# Tuning a nanobody against a bacterial RHS protein

The target is a bacterial RHS repeat-associated core domain-containing protein, or possibly one domain of it: MGGINPFGYVSNPAKYIDPLGLCDTVTVFRVQGGVPPNASRLRITVDDFGNPHIQPGTLNVSIGDISHAEYFRSLRGGDAEIVSFDIPKWMADFIDESSIPQKFYNSNPLNQGGLAPKIVDITTPGKSYELPSIWGQWLEEVAIPGTGTIN

The starting binder is a nanobody: DVQLVESGGGSVQAGGSLRLSCAASGRTDSYYLMAWFRQAPGKEREFVVAIGIYASWTSYADSVKGRFTISVDNAKDTVYLQMNSLKPEDTAVYYCAAGRALFLAPDKFKYWGLGTQVTVSS

Predicted structure:
Amino acid sequence: MGGINPFGYVSNPAKYIDPLGLCDTVTVFRVQGGVPPNASRLRITVDDFGNPHIQPGTLNVSIGDISHAEYFRSLRGGDAEIVSFDIPKWMADFIDESSIPQKFYNSNPLNQGGLAPKIVDITTPGKSYELPSIWGQWLEEVAIPGTGTIN
Amino acid sequence: DVQLVESGGGSVQAGGSLRLSCAASGRTDSYYLMAWFRQAPGKEREFVVAIGIYASWTSYADSVKGRFTISVDNAKDTVYLQMNSLKPEDTAVYYCAAGRALFLAPDKFKYWGLGTQVTVSS
Repeated sequence: MGGINPFGYVSNPAKYIDPLGLCDTVTVFRVQGGVPPNASRLRITVDDFGNPHIQPGTLNVSIGDISHAEYFRSLRGGDAEIVSFDIPKWMADFIDESSIPQKFYNSNPLNQGGLAPKIVDITTPGKSYELPSIWGQWLEEVAIPGTGTIN
Repeated sequence: DVQLVESGGGSVQAGGSLRLSCAASGRTDSYYLMAWFRQAPGKEREFVVAIGIYASWTSYADSVKGRFTISVDNAKDTVYLQMNSLKPEDTAVYYCAAGRALFLAPDKFKYWGLGTQVTVSS
């Protein structure tokens, strides 16, 4: 459908179907728990309906690649867990396109007053993002219902 | 491609109200953020307000906070800007823009409307 949409038609029906399960999705992973001193807080819980709940604050996650989380789980001990849930690909793209390198973050004019996600420059396998708190809120809002798991 | 068409501009006395609309067409699944910018004669284009299309988020410039309200109707691919308590310094061409990233600088928005004039007389 080309042209201007001055009334109530749906200009791209796939746009409204995609969040309901026909769109591409990407999995978010977080390793949490473990044995001190390498433990991290249980920032993400999964309720009885399989939906994630994310506590406020800066949040480290891997998106689309579990290898970073698996590496750190192997280091933290037996009670460490990987929590995961699915999001629409558009949210993963939004994070990626809004992110800037962790190196020199504070002086980067694109940091948006601290709202830009950081691409973590790591020497360990995989890659991760460090997300300002608002992005955690948005991940929770757009998470595909019922896709939360704890392993 | 995405086309953005603004409407609802006009002339109003100070203290009055206007409601702007921005209707999007084309590949409306290709952006995640919509924003209003404005440009007064002889000045740089400045940020007014932005809204996340699919997530609960808005950001207002300090100069319009409390007076302007942005909303979105995804069924119509249309964004609205309710402008209340208008002041002469709100006089400008108002532009609708759409983008894919949380960057509020004008050069980071890929799609733009042609603008609508708002004139506020004292």

The site combines a helical surface, including target W90, F94, E97, S98, W135, W138 and E141, with loop residues such as L110 and Q112. All three of the nanobody's binding loops, CDR1 to CDR3, reach it. Numbering runs sequentially along each chain, without an antibody scheme.

Every structure here, and every verdict on whether binding rises, falls or holds, comes from computation rather than measurement. Each candidate mutates the parent sequence, the best binder so far, and is compared with it.

## Y54R

Can arginine replace a CDR2 tyrosine?

Result: Y54R is expected to enhance affinity and joins the parent sequence. Both side chains lie against target W90, and the binder's pose shifts. Arginine can rest on an aromatic ring, but the contacts alone don't explain the gain.

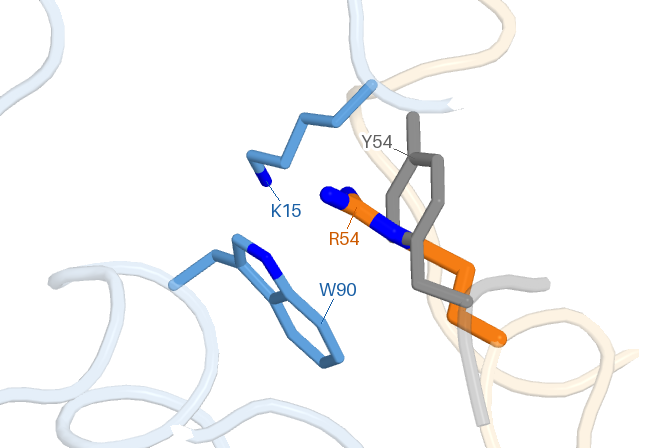
Y54R with target K15 and W90, showing the old side chain in gray, the new in orange and target residues in blue. These views use one predicted model apiece and draw its polar contacts as dashes; the description keeps to bonds found in a majority of the models.

## F103I

Does this CDR3 position need a ring?

Result: F103I is expected to preserve affinity and is not adopted. Phenylalanine touches target S98, L110 and Q112, while isoleucine keeps only Q112. The ring's extra reach seems dispensable.

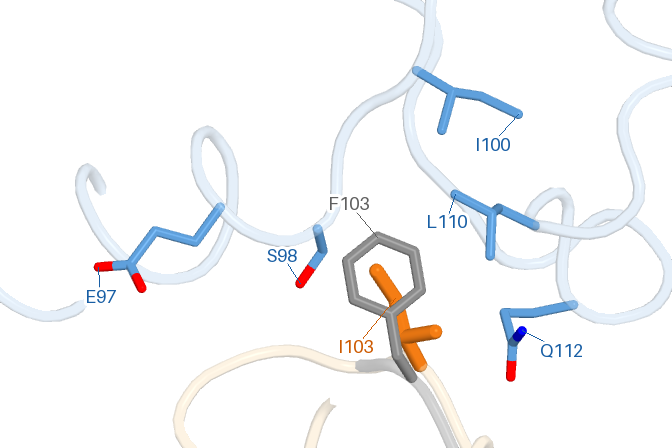
F103I with target S98, L110 and Q112.

## L104K

What about a charge next door?

Result: Predicted affinity holds steady with L104K, and the parent sequence stands. Either residue hydrogen-bonds to target Q112 through its backbone, which may explain the tolerance. Binder K108 also gains contact with target L110.

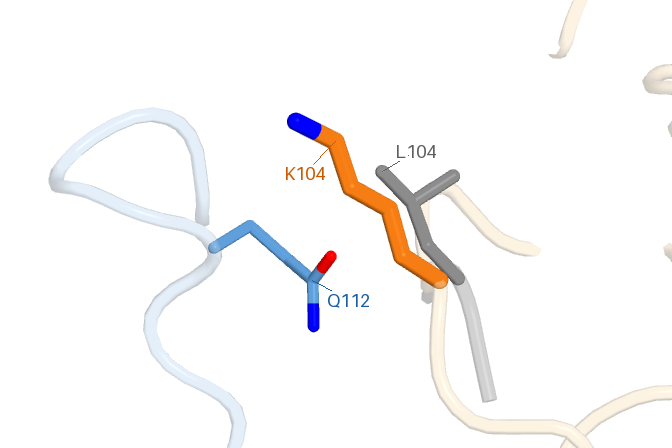
L104K with target Q112.

## G52L

What happens when a CDR2 glycine acquires a side chain?

Result: G52L is expected to enhance affinity greatly and is carried forward. Glycine makes no steady contact, whereas leucine meets target F94 and W138, probably filling a hydrophobic gap. Binder Y32 also reaches target D93, while binder A55 loses its packing and S56 its backbone bond with target W138.

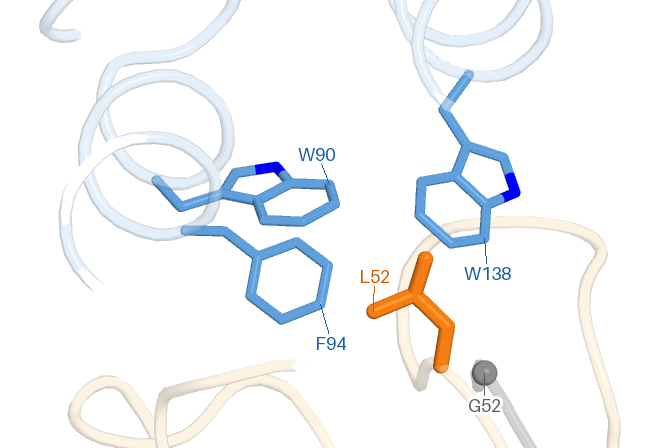
G52L with target W90, F94 and W138.

## A55P/F103L

How do proline in CDR2 and leucine in CDR3 fare together?

Result: A55P/F103L is expected to reduce affinity and is dropped. Alanine only grazes target W90, W138, E141 and V142; proline presses on both tryptophans. L103 keeps target L110 but loses Q112. The pose shifts, and binder S56 loses its hydrogen bonds to target E141. That may contribute, but neither mutation can be singled out.

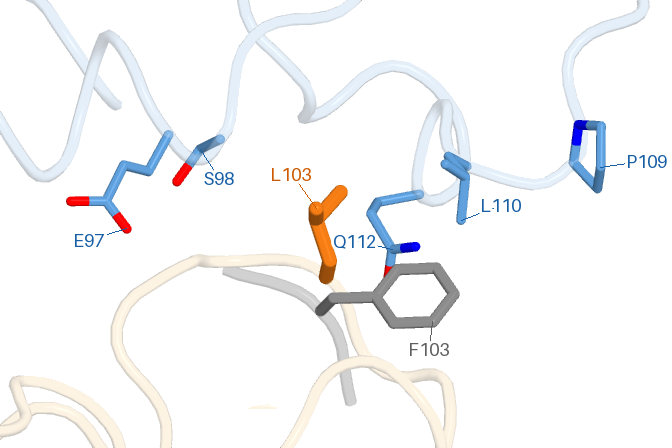
The F103L mutation with target S98, L110 and Q112.

## S56P

Can proline stand in for this CDR2 serine?

Result: A reduction in affinity is expected from S56P, so it is set aside. Serine hydrogen-bonds to target E141 through both backbone and side chain. Proline, with no amide hydrogen or hydroxyl, merely rests against it in a shifted pose. Renewed contact between binder A55 and target W138 apparently fails to compensate.

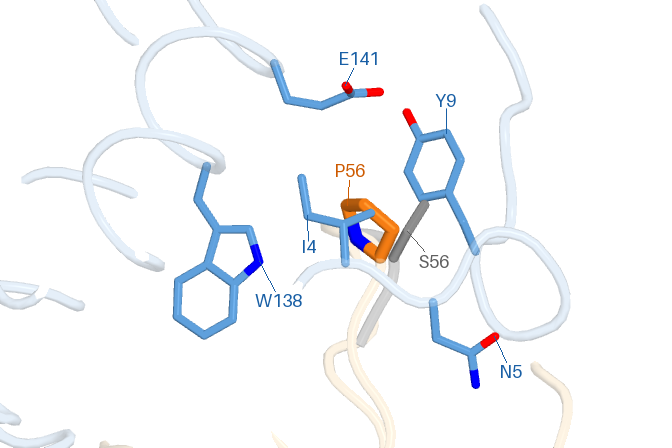
S56P with target W138 and E141, the old binder laid onto the new pose.

## A55R/F103Y

What do arginine at 55 and tyrosine at 103 do as a pair?

Result: A55R/F103Y is expected to reduce affinity sharply and is discarded. The light contacts of A55 and the packing of F103 on target L110 and Q112 have no counterpart to inspect, because the candidate yields no reliable bound structure.

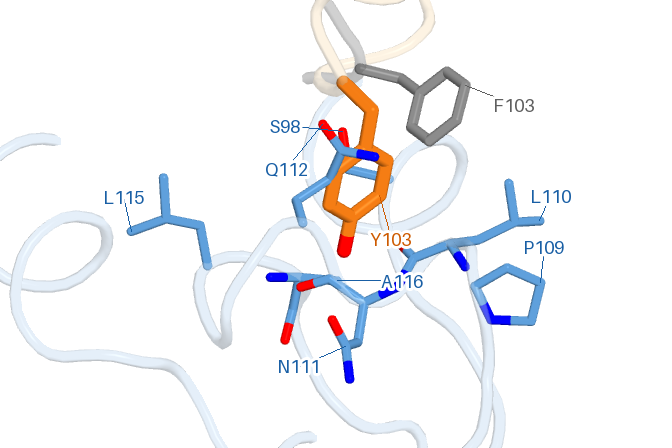
The F103Y mutation laid onto the earlier design's pose, with target S98, L110 and Q112.

## F103Y

What does the tyrosine do alone?

Result: F103Y is expected to leave affinity about the same, and phenylalanine stays. Tyrosine retains target L110 and Q112, adds packing on S98 and hydrogen-bonds to that residue's backbone, without evident benefit. This points to A55R as the likely cause of the previous candidate's drop.

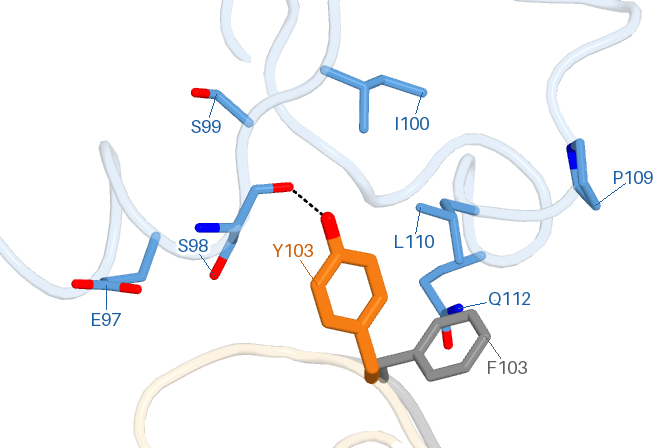
F103Y with target S98, L110 and Q112.

## Y32R

How does arginine compare with tyrosine in CDR1?

Result: Y32R is expected to reduce affinity severely and is rejected. Tyrosine lies against target W90, D93 and F94. Arginine still touches both aromatics and forms salt bridges with target D93 and E97. Exposed ion pairs must compete with water, and these may be poor compensation for a broad aromatic face.

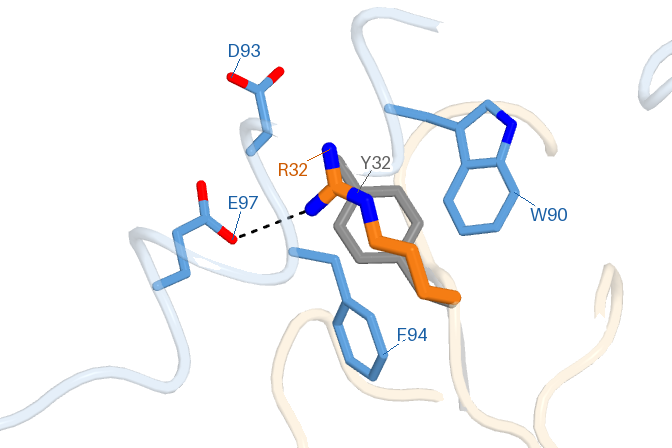
Y32R with target W90, D93, F94 and E97.

## S56G

What if position 56 has no side chain?

Result: With S56G, affinity is expected to fall, so serine remains. Both hydrogen bonds to target E141 vanish, glycine makes no steady contact, and the pose moves. As with S56P, the bonds seem costly to lose without an adequate replacement.

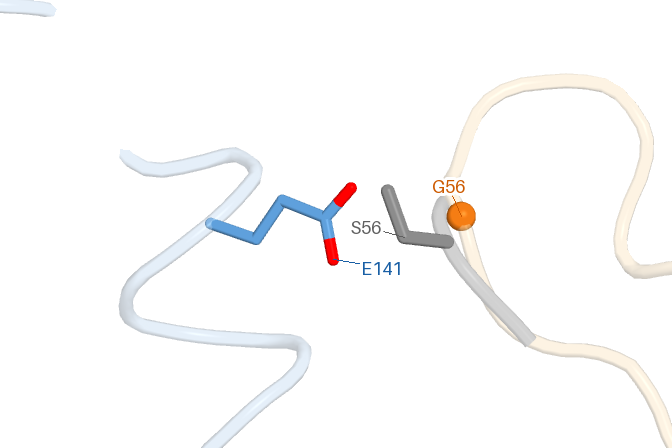
S56G with target E141.

## A55H

Does histidine suit position 55?

Result: A55H is expected to reduce affinity and is not kept. Unlike the lightly touching alanine, histidine packs against target W138 and hydrogen-bonds to E141. However, the pose shifts and binder S56 loses both bonds to that glutamate, apparently a poor trade even with a new salt bridge from binder R100 to target D93.

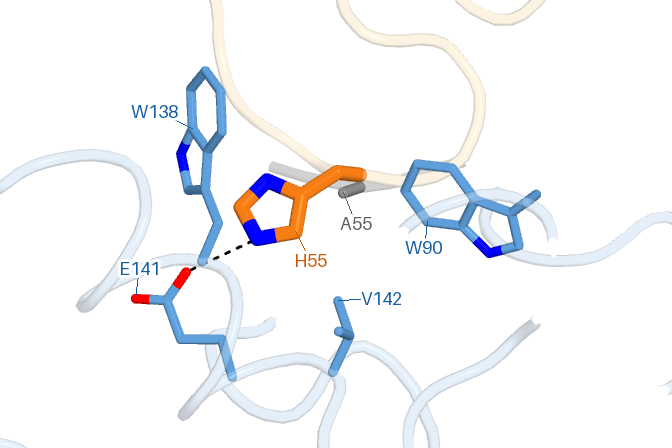
A55H with target W90, W138, E141 and V142, the old binder laid onto the new pose.

## A55K

And lysine at the same position?

Result: A large reduction in affinity is expected for A55K, which is also dropped. Lysine reaches target W138 and forms a salt bridge with E141, but again the pose moves and binder S56 loses its bonds. Binder Y32 also leaves target D93. Long or bulky polar side chains seem to fit badly here, even with a partner nearby.

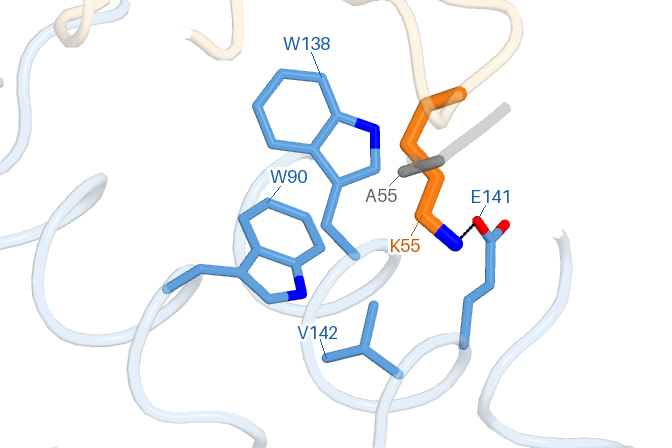
A55K with target W90, W138, E141 and V142.

## L102Y

How does a ring compare with this CDR3 leucine?

Result: L102Y is expected to reduce affinity, so leucine stays. It sits against target F94, W135 and W138, with a backbone hydrogen bond to S98. Tyrosine keeps all of these and adds target Q112 and L115, while binder R100 loses packing on target E97. The larger, more polar residue may fit less well despite touching more.

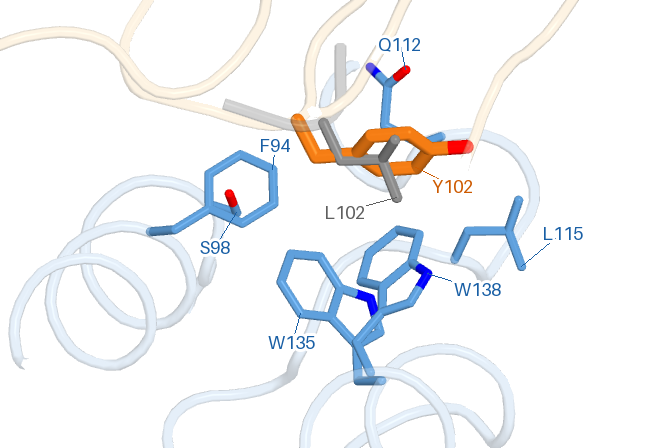
L102Y with target F94, S98, Q112, L115, W135 and W138.

## A55V/S56P

What happens when these CDR2 neighbors change together?

Result: A55V/S56P is expected to enhance affinity, and both mutations enter the parent sequence. Valine settles against target W138, which alanine only brushes. Proline gives up serine's bonds to target E141 but packs against it and makes a backbone hydrogen bond to W138, necessarily as the acceptor. Binder W57 swaps target I134 for L115, binder F103 gains target I100, and binder Y32 loses target D93.

Since S56P alone is unfavorable, its effect may depend on its neighbor. Valine is never tested alone, so the gain belongs to the pair.

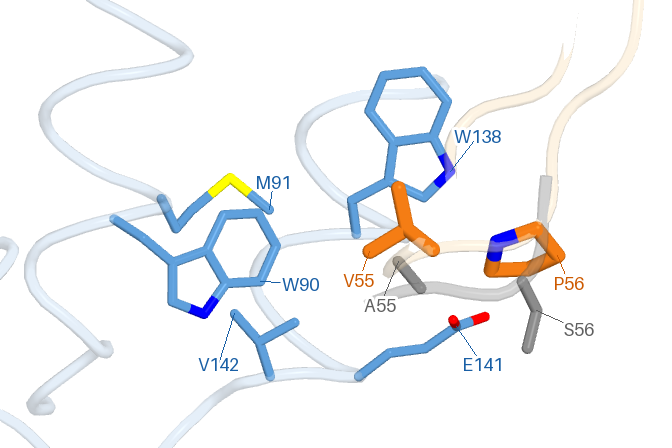
A55V/S56P with target W90, W138, E141 and V142.

## D29E

Does a longer acidic side chain matter in CDR1?

Result: No real change in affinity is expected from D29E, and the parent sequence is retained. The pose shifts, but neither residue makes steady contact with the target.

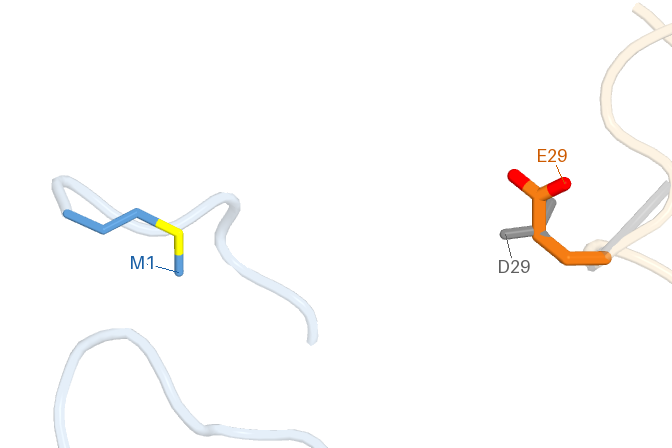
D29E with target M1.

## L52G

What does restoring glycine do in the remodeled CDR2?

Result: L52G is expected to reduce affinity, so leucine is kept. Its contacts with target F94 and W138 disappear and the pose shifts. Binder P56 loses its backbone bond to target W138, and binder W57 leaves target L115. New packing by binder V55 and P56 seems insufficient, supporting the idea that leucine fills a gap.

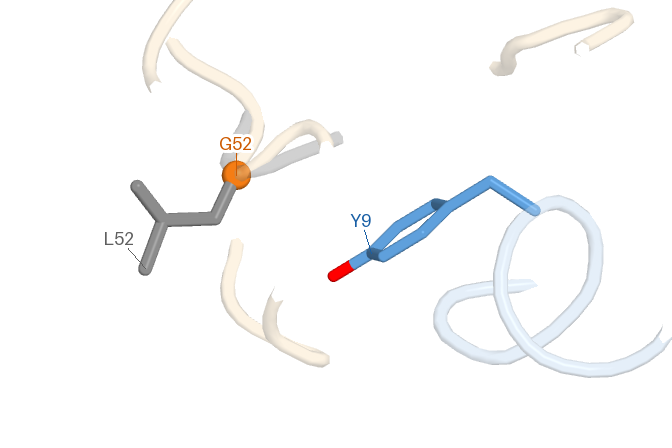
L52G with target Y9, the old binder laid onto the new pose.

## L102R

Can arginine take leucine's place among the target's aromatics?

Result: L102R is expected to reduce affinity steeply and is discarded. Arginine keeps leucine's contacts with target F94, W135, W138 and S98, but probably pays for placing a charge in hydrophobic surroundings. Binder W57 also loses target L115, and binder L104 its backbone bond to target Q112.

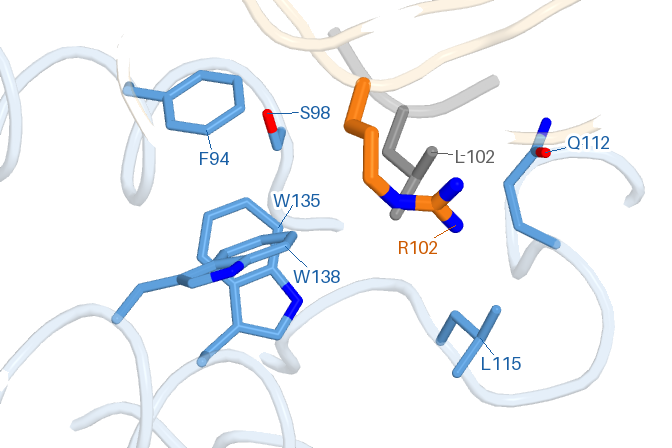
L102R with target F94, S98, W135 and W138.

## The best design

The best candidate carries G52L/Y54R/A55V/S56P, all in CDR2. Its interface is confidently modelled, and it is expected to enhance affinity greatly over the start.

Its sequence is: DVQLVESGGGSVQAGGSLRLSCAASGRTDSYYLMAWFRQAPGKEREFVVAILIRVPWTSYADSVKGRFTISVDNAKDTVYLQMNSLKPEDTAVYYCAAGRALFLAPDKFKYWGLGTQVTVSS

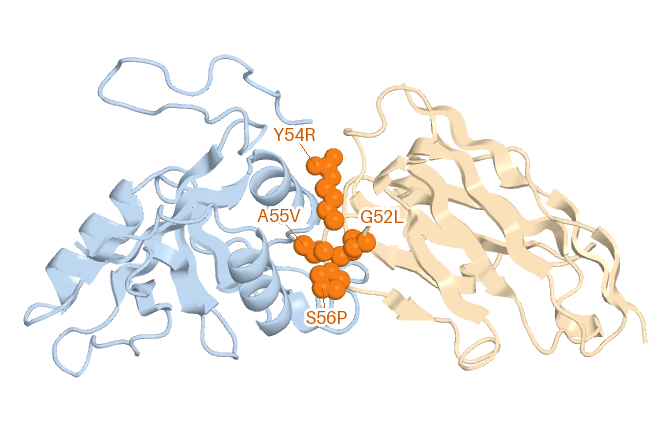
The final complex, with the target in pale blue, the binder in pale orange and side chains that differ from the start as orange spheres.

## What this target wants

The predictions favor close hydrophobic packing on target W90, F94, W135 and W138. On the binder, that means leucine at 52 and 102 and tyrosine at 32, with W57 also covering target W138. Arginine is preferred to tyrosine at 54, beside target W90.

Binder positions 55 and 56 are best chosen together: valine with proline leads, followed by alanine with a serine that bonds to target E141. The rest of CDR3 supplies a salt bridge from R100 to target E97 and backbone bonds from 102 and 104 to target S98 and Q112. Position 103 accepts phenylalanine, tyrosine or isoleucine, and 104 accepts lysine.

The predictions disfavor arginine at 32, arginine or tyrosine at 102, long or bulky polar residues at 55, glycine at 52, and removing S56 without compensation. Added salt bridges and extra contacts are poor guides here, and fit against the aromatic surface appears to matter more.